Refining a nanobody against a Bacteroides 3-hydroxylacyl-ACP dehydratase

The surface that this nanobody covers on Bacteroides 3-hydroxylacyl-ACP dehydratase spans several strands and a neighbouring helical segment. The strands offer a glutamate, a glutamine and a lysine beside leucine, isoleucine and tyrosine side chains, and the helix adds more nonpolar surface. All structures here are computed models of the two proteins together, and every binding outcome is predicted from them rather than measured.

Target sequence: MLLDNFYTILSSELSDSTAWIIQIELNPGHPVYQGHFPGHPVVPGVCLLQLIKECVEDIRQQKLQVAQVSSCKFLSAINPIVTPYISVALTFKETGEGILQLQAEGTVKEGIVKENIVKENSVKEYTIEENSVEENTVKNECFIKLKAALTPTV

Starting nanobody: QVQLVESGGGLVQAGASLRLSCAASGSTFKYGLIYMGWYRQAPGKQRELVAAIRSGSGYTNYADSVKGRFTISRDRAKNMVYLQMNSLKPEDTAVYYCNFVYYTGTNTENSWGQGTQVTVSS

In silico complex, binder last:
Amino acid sequence: MLLDNFYTILSSELSDSTAWIIQIELNPGHPVYQGHFPGHPVVPGVCLLQLIKECVEDIRQQKLQVAQVSSCKFLSAINPIVTPYISVALTFKETGEGILQLQAEGTVKEGIVKENIVKENSVKEYTIEENSVEENTVKNECFIKLKAALTPTV
Amino acid sequence: QVQLVESGGGLVQAGASLRLSCAASGSTFKYGLIYMGWYRQAPGKQRELVAAIRSGSGYTNYADSVKGRFTISRDRAKNMVYLQMNSLKPEDTAVYYCNFVYYTGTNTENSWGQGTQVTVSS
Repeated sequence: MLLDNFYTILSSELSDSTAWIIQIELNPGHPVYQGHFPGHPVVPGVCLLQLIKECVEDIRQQKLQVAQVSSCKFLSAINPIVTPYISVALTFKETGEGILQLQAEGTVKEGIVKENIVKENSVKEYTIEENSVEENTVKNECFIKLKAALTPTV
Repeated sequence: QVQLVESGGGLVQAGASLRLSCAASGSTFKYGLIYMGWYRQAPGKQRELVAAIRSGSGYTNYADSVKGRFTISRDRAKNMVYLQMNSLKPEDTAVYYCNFVYYTGTNTENSWGQGTQVTVSS
């Protein structure tokens, strides 16, 4: 399935030589939310799986397919209007037969949009750094944990 | 260090237009932009948000006082943000500041320009 205009990758980097950290902006205007669900948009679980696969494909420069999902836990729902910024941590290892063993974890980055929108009478600083998602304060809530095997499609 | 440079300010008559632009200077900007925006501060007043734009979706937000007159836009490839200011009023007189919000690795940081003066005479 092609996720056209569903999300934008804002940054991608290898952290501490162990995991790729992908910073993403979700598009709250995507047509999927007209049906999922009217008046209460929720990011569909299958779209999250596809998004994670596409992030791995981008890093690997390789088209992949999901061969097996050994574990997928949806820990909370994502409303893209409220929390459009997410982070995906990806760890994968090739097992020698073109199979990638993937572990992925998605977390929300709360506060960024909320701070910029709701501070209409405040004289406080408008810096994202002070009102952004602090790792220990905003509770970078994990909303998905995935373990899967990916294989080349071509 | 990211340094931002604004341009396009000046002295104009009421009803005129100006276009502000802002970009990082020095080195190639390599960070993941989250938001870009314009703020302003008139003498004796508090700094206020004028307009902001999301890097990815292009979703915009405007202060009520500028809706319909000002348009924010960005160029993702060049990491630039613009403010088209039409139908300027003396009340728009202020120093205008550019703001970039971006990722440096897993951390969020922001940078501000030095400001550009906009003066609208009656």

Residues are numbered sequentially along each chain, not by an antibody scheme. At the start, I34 in the binder's CDR1 rests against target Y85 and I112, and binder Y35 against target V113. In CDR2, R54, G56 and S57 gather around target E25. In CDR3, Y103 lies against target L10 and Q23, while T106 touches target I21 and makes a backbone hydrogen bond to target K109.

Candidate 1. S57H is expected to hurt binding badly. The serine hydrogen-bonds to target E25 through both backbone and side chain, whereas the histidine variant cannot be placed reliably. A small hydroxyl suits a carboxylate at close range, and a ring probably cannot match that geometry. The starting design stays.

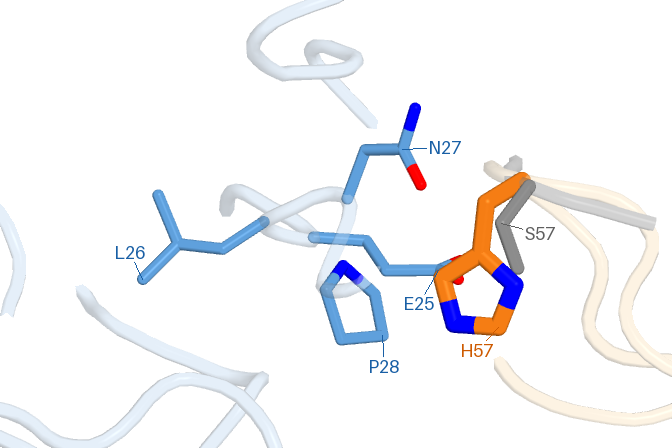
S57H laid onto the earlier pose, with the old side chain gray, the new one orange, and target E25, L26, N27 and P28 blue. The close-ups each come from a single predicted structure, whose polar contacts are dashed; the text goes by what most predictions agree on, which may be fewer bonds.

Candidate 2. With L33Q, the modelled interaction gets much weaker. The leucine only grazes target L10, yet the variant has no dependable pose, so direct contacts do not explain the loss. L33 may help shape CDR1, and it is retained.

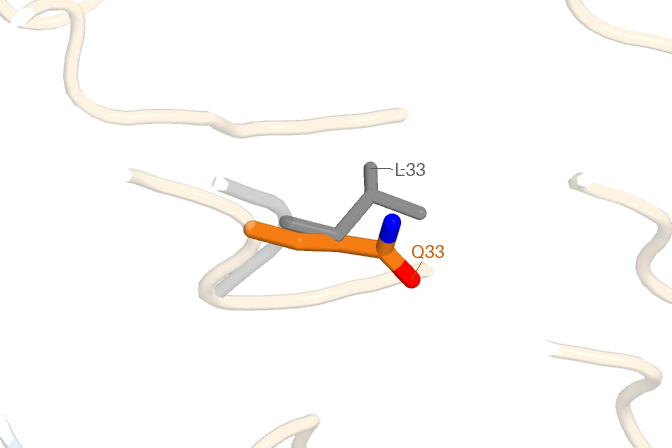
L33Q laid onto the earlier pose, with no target residue near enough to draw.

Candidate 3. T104V is expected to help. Neither residue at this CDR3 position touches the target steadily, so exchanging a hydroxyl for a methyl group presumably acts indirectly, perhaps through the accompanying shift in pose. This becomes the best design so far.

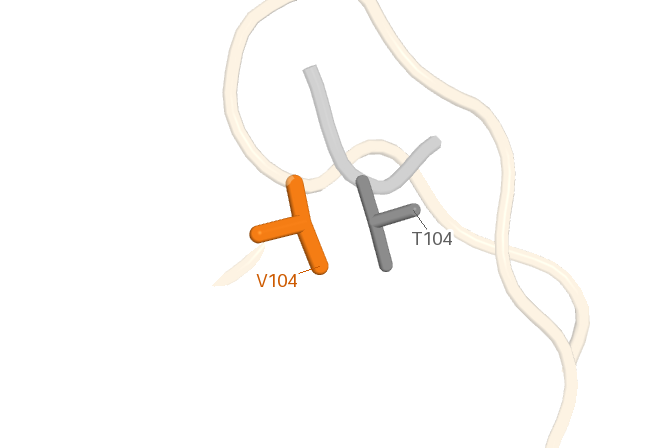
T104V, with no target residue near enough to draw.

Candidate 4. S57V/Y103W makes the modelled interaction much weaker. Valine still touches target E25 and N27 but loses both hydrogen bonds to E25. Tryptophan keeps target Q23 and K109 and trades L10 for I112 as the binder moves. The lost bonds are a plausible cause, though the two replacements cannot be judged separately. Neither is kept.

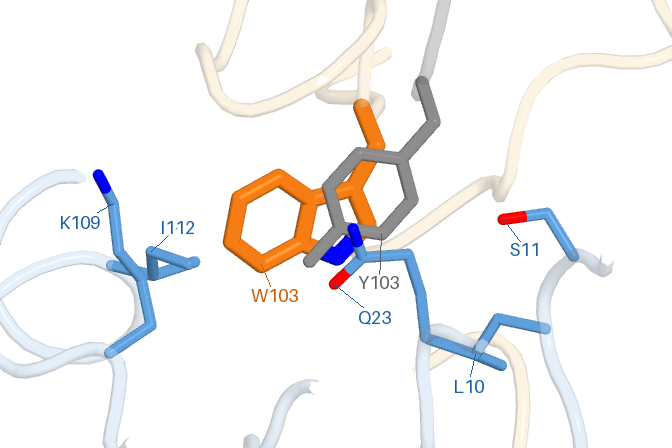
Y103W beside target L10, S11, Q23, K109 and I112.

Candidate 5. R54W is expected to hurt severely. Arginine lies against target E25 and P84, while tryptophan leaves the binder without a convincing placement. A flexible, positive side chain probably suits this acidic neighbourhood better than a rigid aromatic one, and R54 stays.

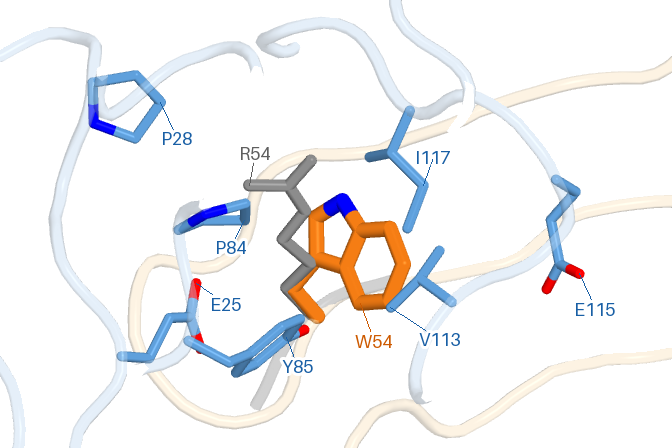
R54W laid onto the earlier pose, near target E25, P28, P84 and Y85.

Candidate 6. The modelled interaction gets weaker with Y35R/Y59E. Position 35 loses its packing against target V113, and glutamate at 59 only brushes target P28, as the tyrosine does, along with E115. Lost nonpolar contact and repulsion between glutamates could each contribute. The pair is dropped.

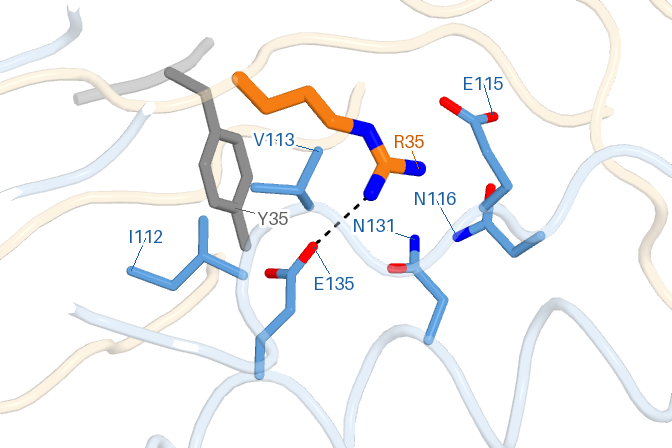
Y35R near target I112, V113, E115 and N116.

Candidate 7. I34L/N107R is expected to make little difference. Leucine keeps target Y85 and adds a backbone hydrogen bond to it, but gives up target L10 and I112. Binder R54 gains hydrogen bonds to the backbone of target P80 and I81, while position 107 has no lasting contact either way. Gains and losses may cancel, and neither replacement is carried forward.

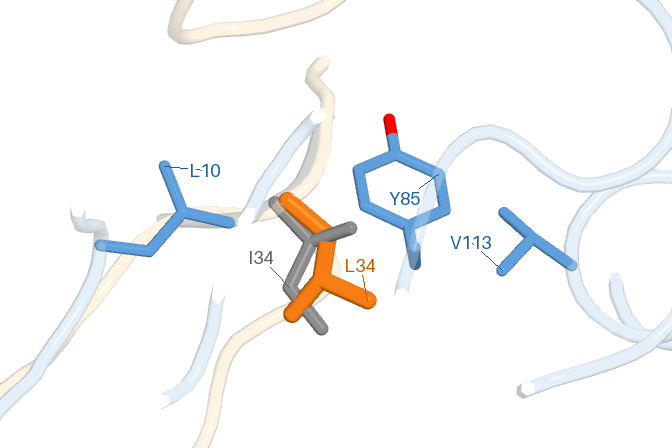
I34L with the old binder laid onto the new pose, beside target L10, Y85 and V113.

Candidate 8. T108I leaves the modelled interaction essentially unchanged. Both side chains rest on target I112, so the more hydrophobic one finds no new partner. The pose shifts and binder Y103 gains a hydrogen bond to target Q23, without evident benefit. T108 remains.

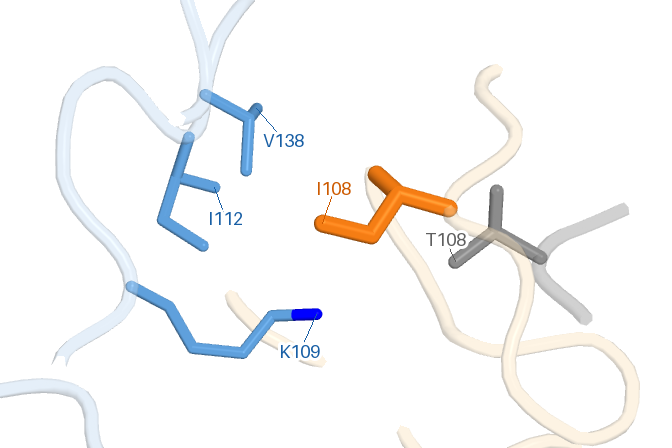
T108I beside target K109, I112 and V138.

Candidate 9. With I34M/Y35L, the modelled interaction gets stronger. Methionine keeps target L10, Y85 and I112 and adds a backbone hydrogen bond to Y85, while position 35 moves from target V113 to Y126. In the shifted pose, binder R54 bonds to the backbone of target P80 and I81, and binder Y103 bonds to target Q23 but leaves L10.

These hydrogen bonds also appear in candidates 7 or 8 without a gain. Flexible methionine may accommodate them while preserving the packing that leucine loses at 34, but its effect is not isolated from that of Y35L. Both join T104V in the best design so far.

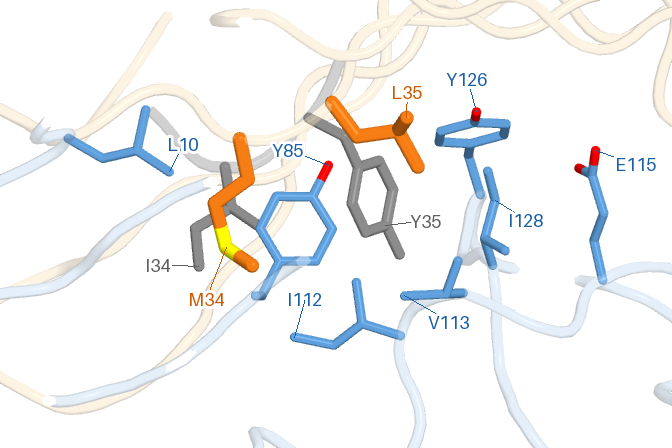
I34M/Y35L among target L10, Y85, I112, V113 and Y126.

Candidate 10. V101K/Y103F is expected to hurt. Valine packs against target Y126, whereas lysine merely skims target I112. Phenylalanine still touches target Q23 and K109 but lacks the hydroxyl, and its hydrogen bond to Q23 is gone. Either loss could matter, and both replacements are discarded.

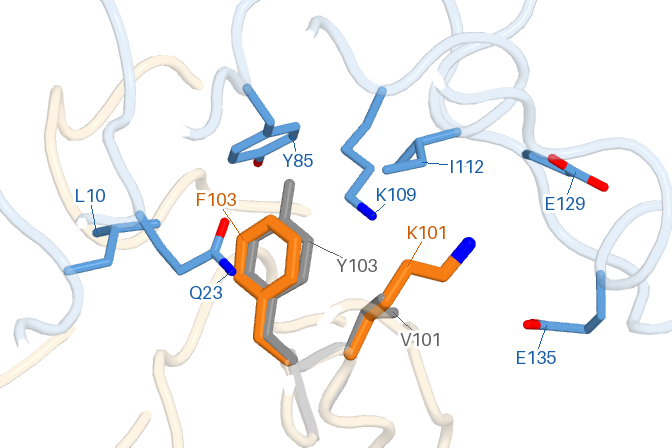
V101K/Y103F with the old binder laid onto the new pose, near target Q23, K109 and I112.

Candidate 11. The modelled interaction holds about level with T106V. Valine, similar in shape to threonine, preserves the contact with target I21. The backbone hydrogen bond to target K109 disappears at little apparent cost, suggesting that it is dispensable here. The design keeps T106.

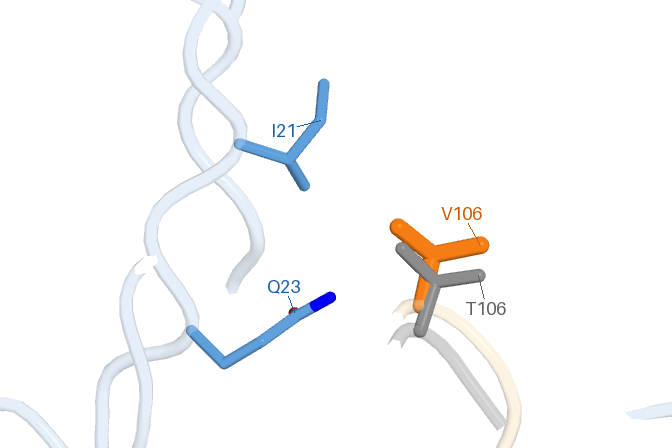
T106V beside target I21 and Q23.

Candidate 12. G37L/R54S weakens the modelled interaction. Leucine, like glycine, finds no steady partner. Serine hydrogen-bonds to target E25 but loses arginine's packing and its bonds to the backbone of target P80 and I81. Its short reach is a likely cause, although G37L may share the blame. Neither is adopted.

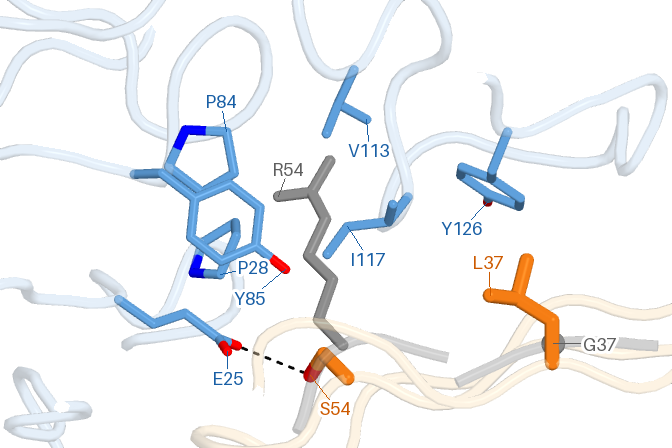
G37L/R54S with target E25, P84, Y85, I117 and Y126.

Candidate 13. S57K is expected to hurt greatly. Lysine reaches target N5 and keeps N27, but both hydrogen bonds to target E25 vanish. New bonds from binder Y59 to target N27 and G29 do not compensate. Even opposite a glutamate, serine's close fit appears to count for more than a positive charge, so S57 stays.

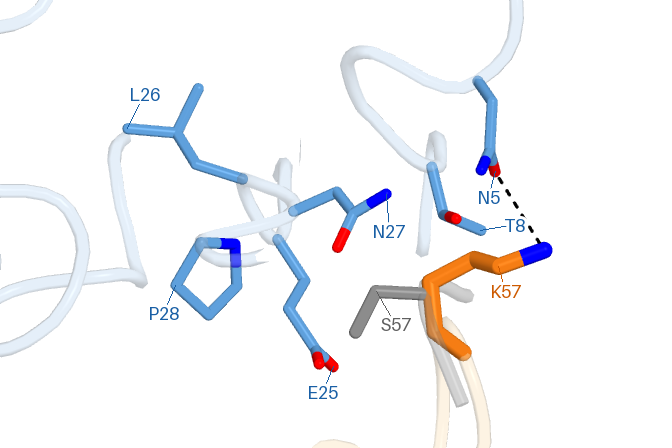
S57K near target N5, E25, N27 and P28.

Candidate 14. With G32V, the modelled interaction gets far weaker. Valine packs against target L10 and S11, which glycine hardly reaches. However, the pose shifts, separating binder M34 from target L10, binder Y39 from target Y126, and binder T106 from target I21. Glycine may provide room or backbone freedom that CDR1 needs, and it is kept.

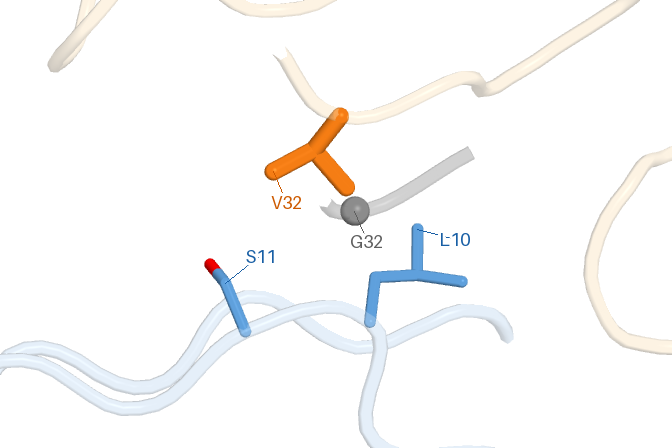
G32V beside target L10 and S11.

Candidate 15. G32S/S57G is expected to hurt badly. No reliable pose emerges. The pair adds a side chain near target L10 and S11 and removes the hydroxyl that bonds to target E25. Both positions are sensitive in earlier candidates, so either could be responsible. The best design so far is unchanged.

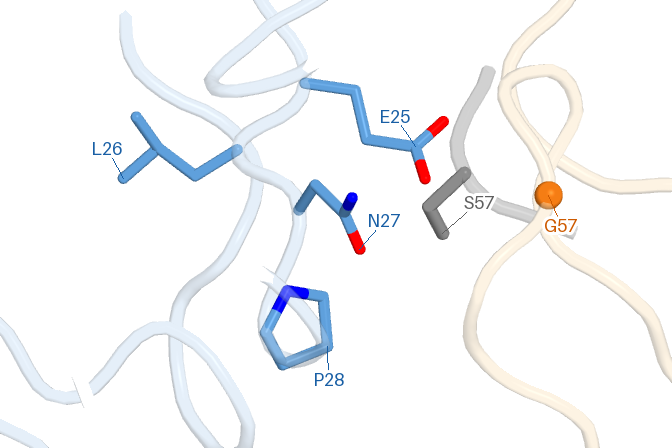
S57G laid onto the earlier pose, beside target E25, L26, N27 and P28.

Candidate 16. G37I makes the modelled interaction stronger. Isoleucine packs against target N116, where glycine has no steady contact. As the binder shifts, its L35 meets target N116 and I117, its framework Y39 moves from target Y126 to E120, and its T106 leaves target I21. Broader contact with the helix probably explains the gain. Leucine makes no such contact in candidate 12, so shape may matter, though R54S clouds that comparison. G37I is kept.

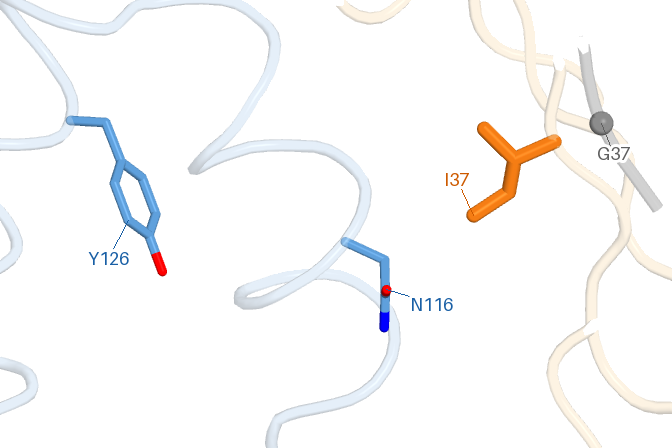
G37I beside target N116 and Y126.

The best design overall is candidate 16, which carries I34M/Y35L/G37I/T104V. Its interface is confidently modelled, and its predicted binding is far better than that of the starting nanobody.

Final sequence: QVQLVESGGGLVQAGASLRLSCAASGSTFKYGLMLMIWYRQAPGKQRELVAAIRSGSGYTNYADSVKGRFTISRDRAKNMVYLQMNSLKPEDTAVYYCNFVYYVGTNTENSWGQGTQVTVSS

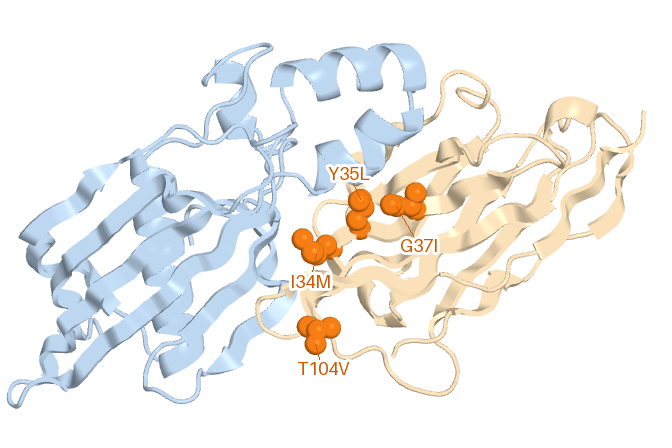
The whole final complex, with the target pale blue, the binder pale orange, and side chains that differ from the start as orange spheres.

The predictions favor a binder with a precise polar fit around target E25. That means a small hydroxyl at binder position 57, backbone hydrogen bonds from 56 and 57, and a long arginine at 54 that reaches the backbone of target P80 and I81. In CDR3, they favor tyrosine at 103 to bond with target Q23, and valine at 104 for reasons its contacts do not reveal.

They also favor aliphatic side chains in CDR1: M34 across target L10, Y85 and I112, L35 against target N116 and I117, and I37 against N116. The binder's framework extends this contact along the helix, with Y39 and L49 touching target E120 and R47 forming a salt bridge to it.

The predictions argue against replacing binder G32, L33, R54 or S57 with the residues tried. Charges at binder positions 35, 59 and 101 also look unfavorable, though each appears only in a pair. On this surface, a new contact is not expected to help if it costs the hydrogen bonds to target E25.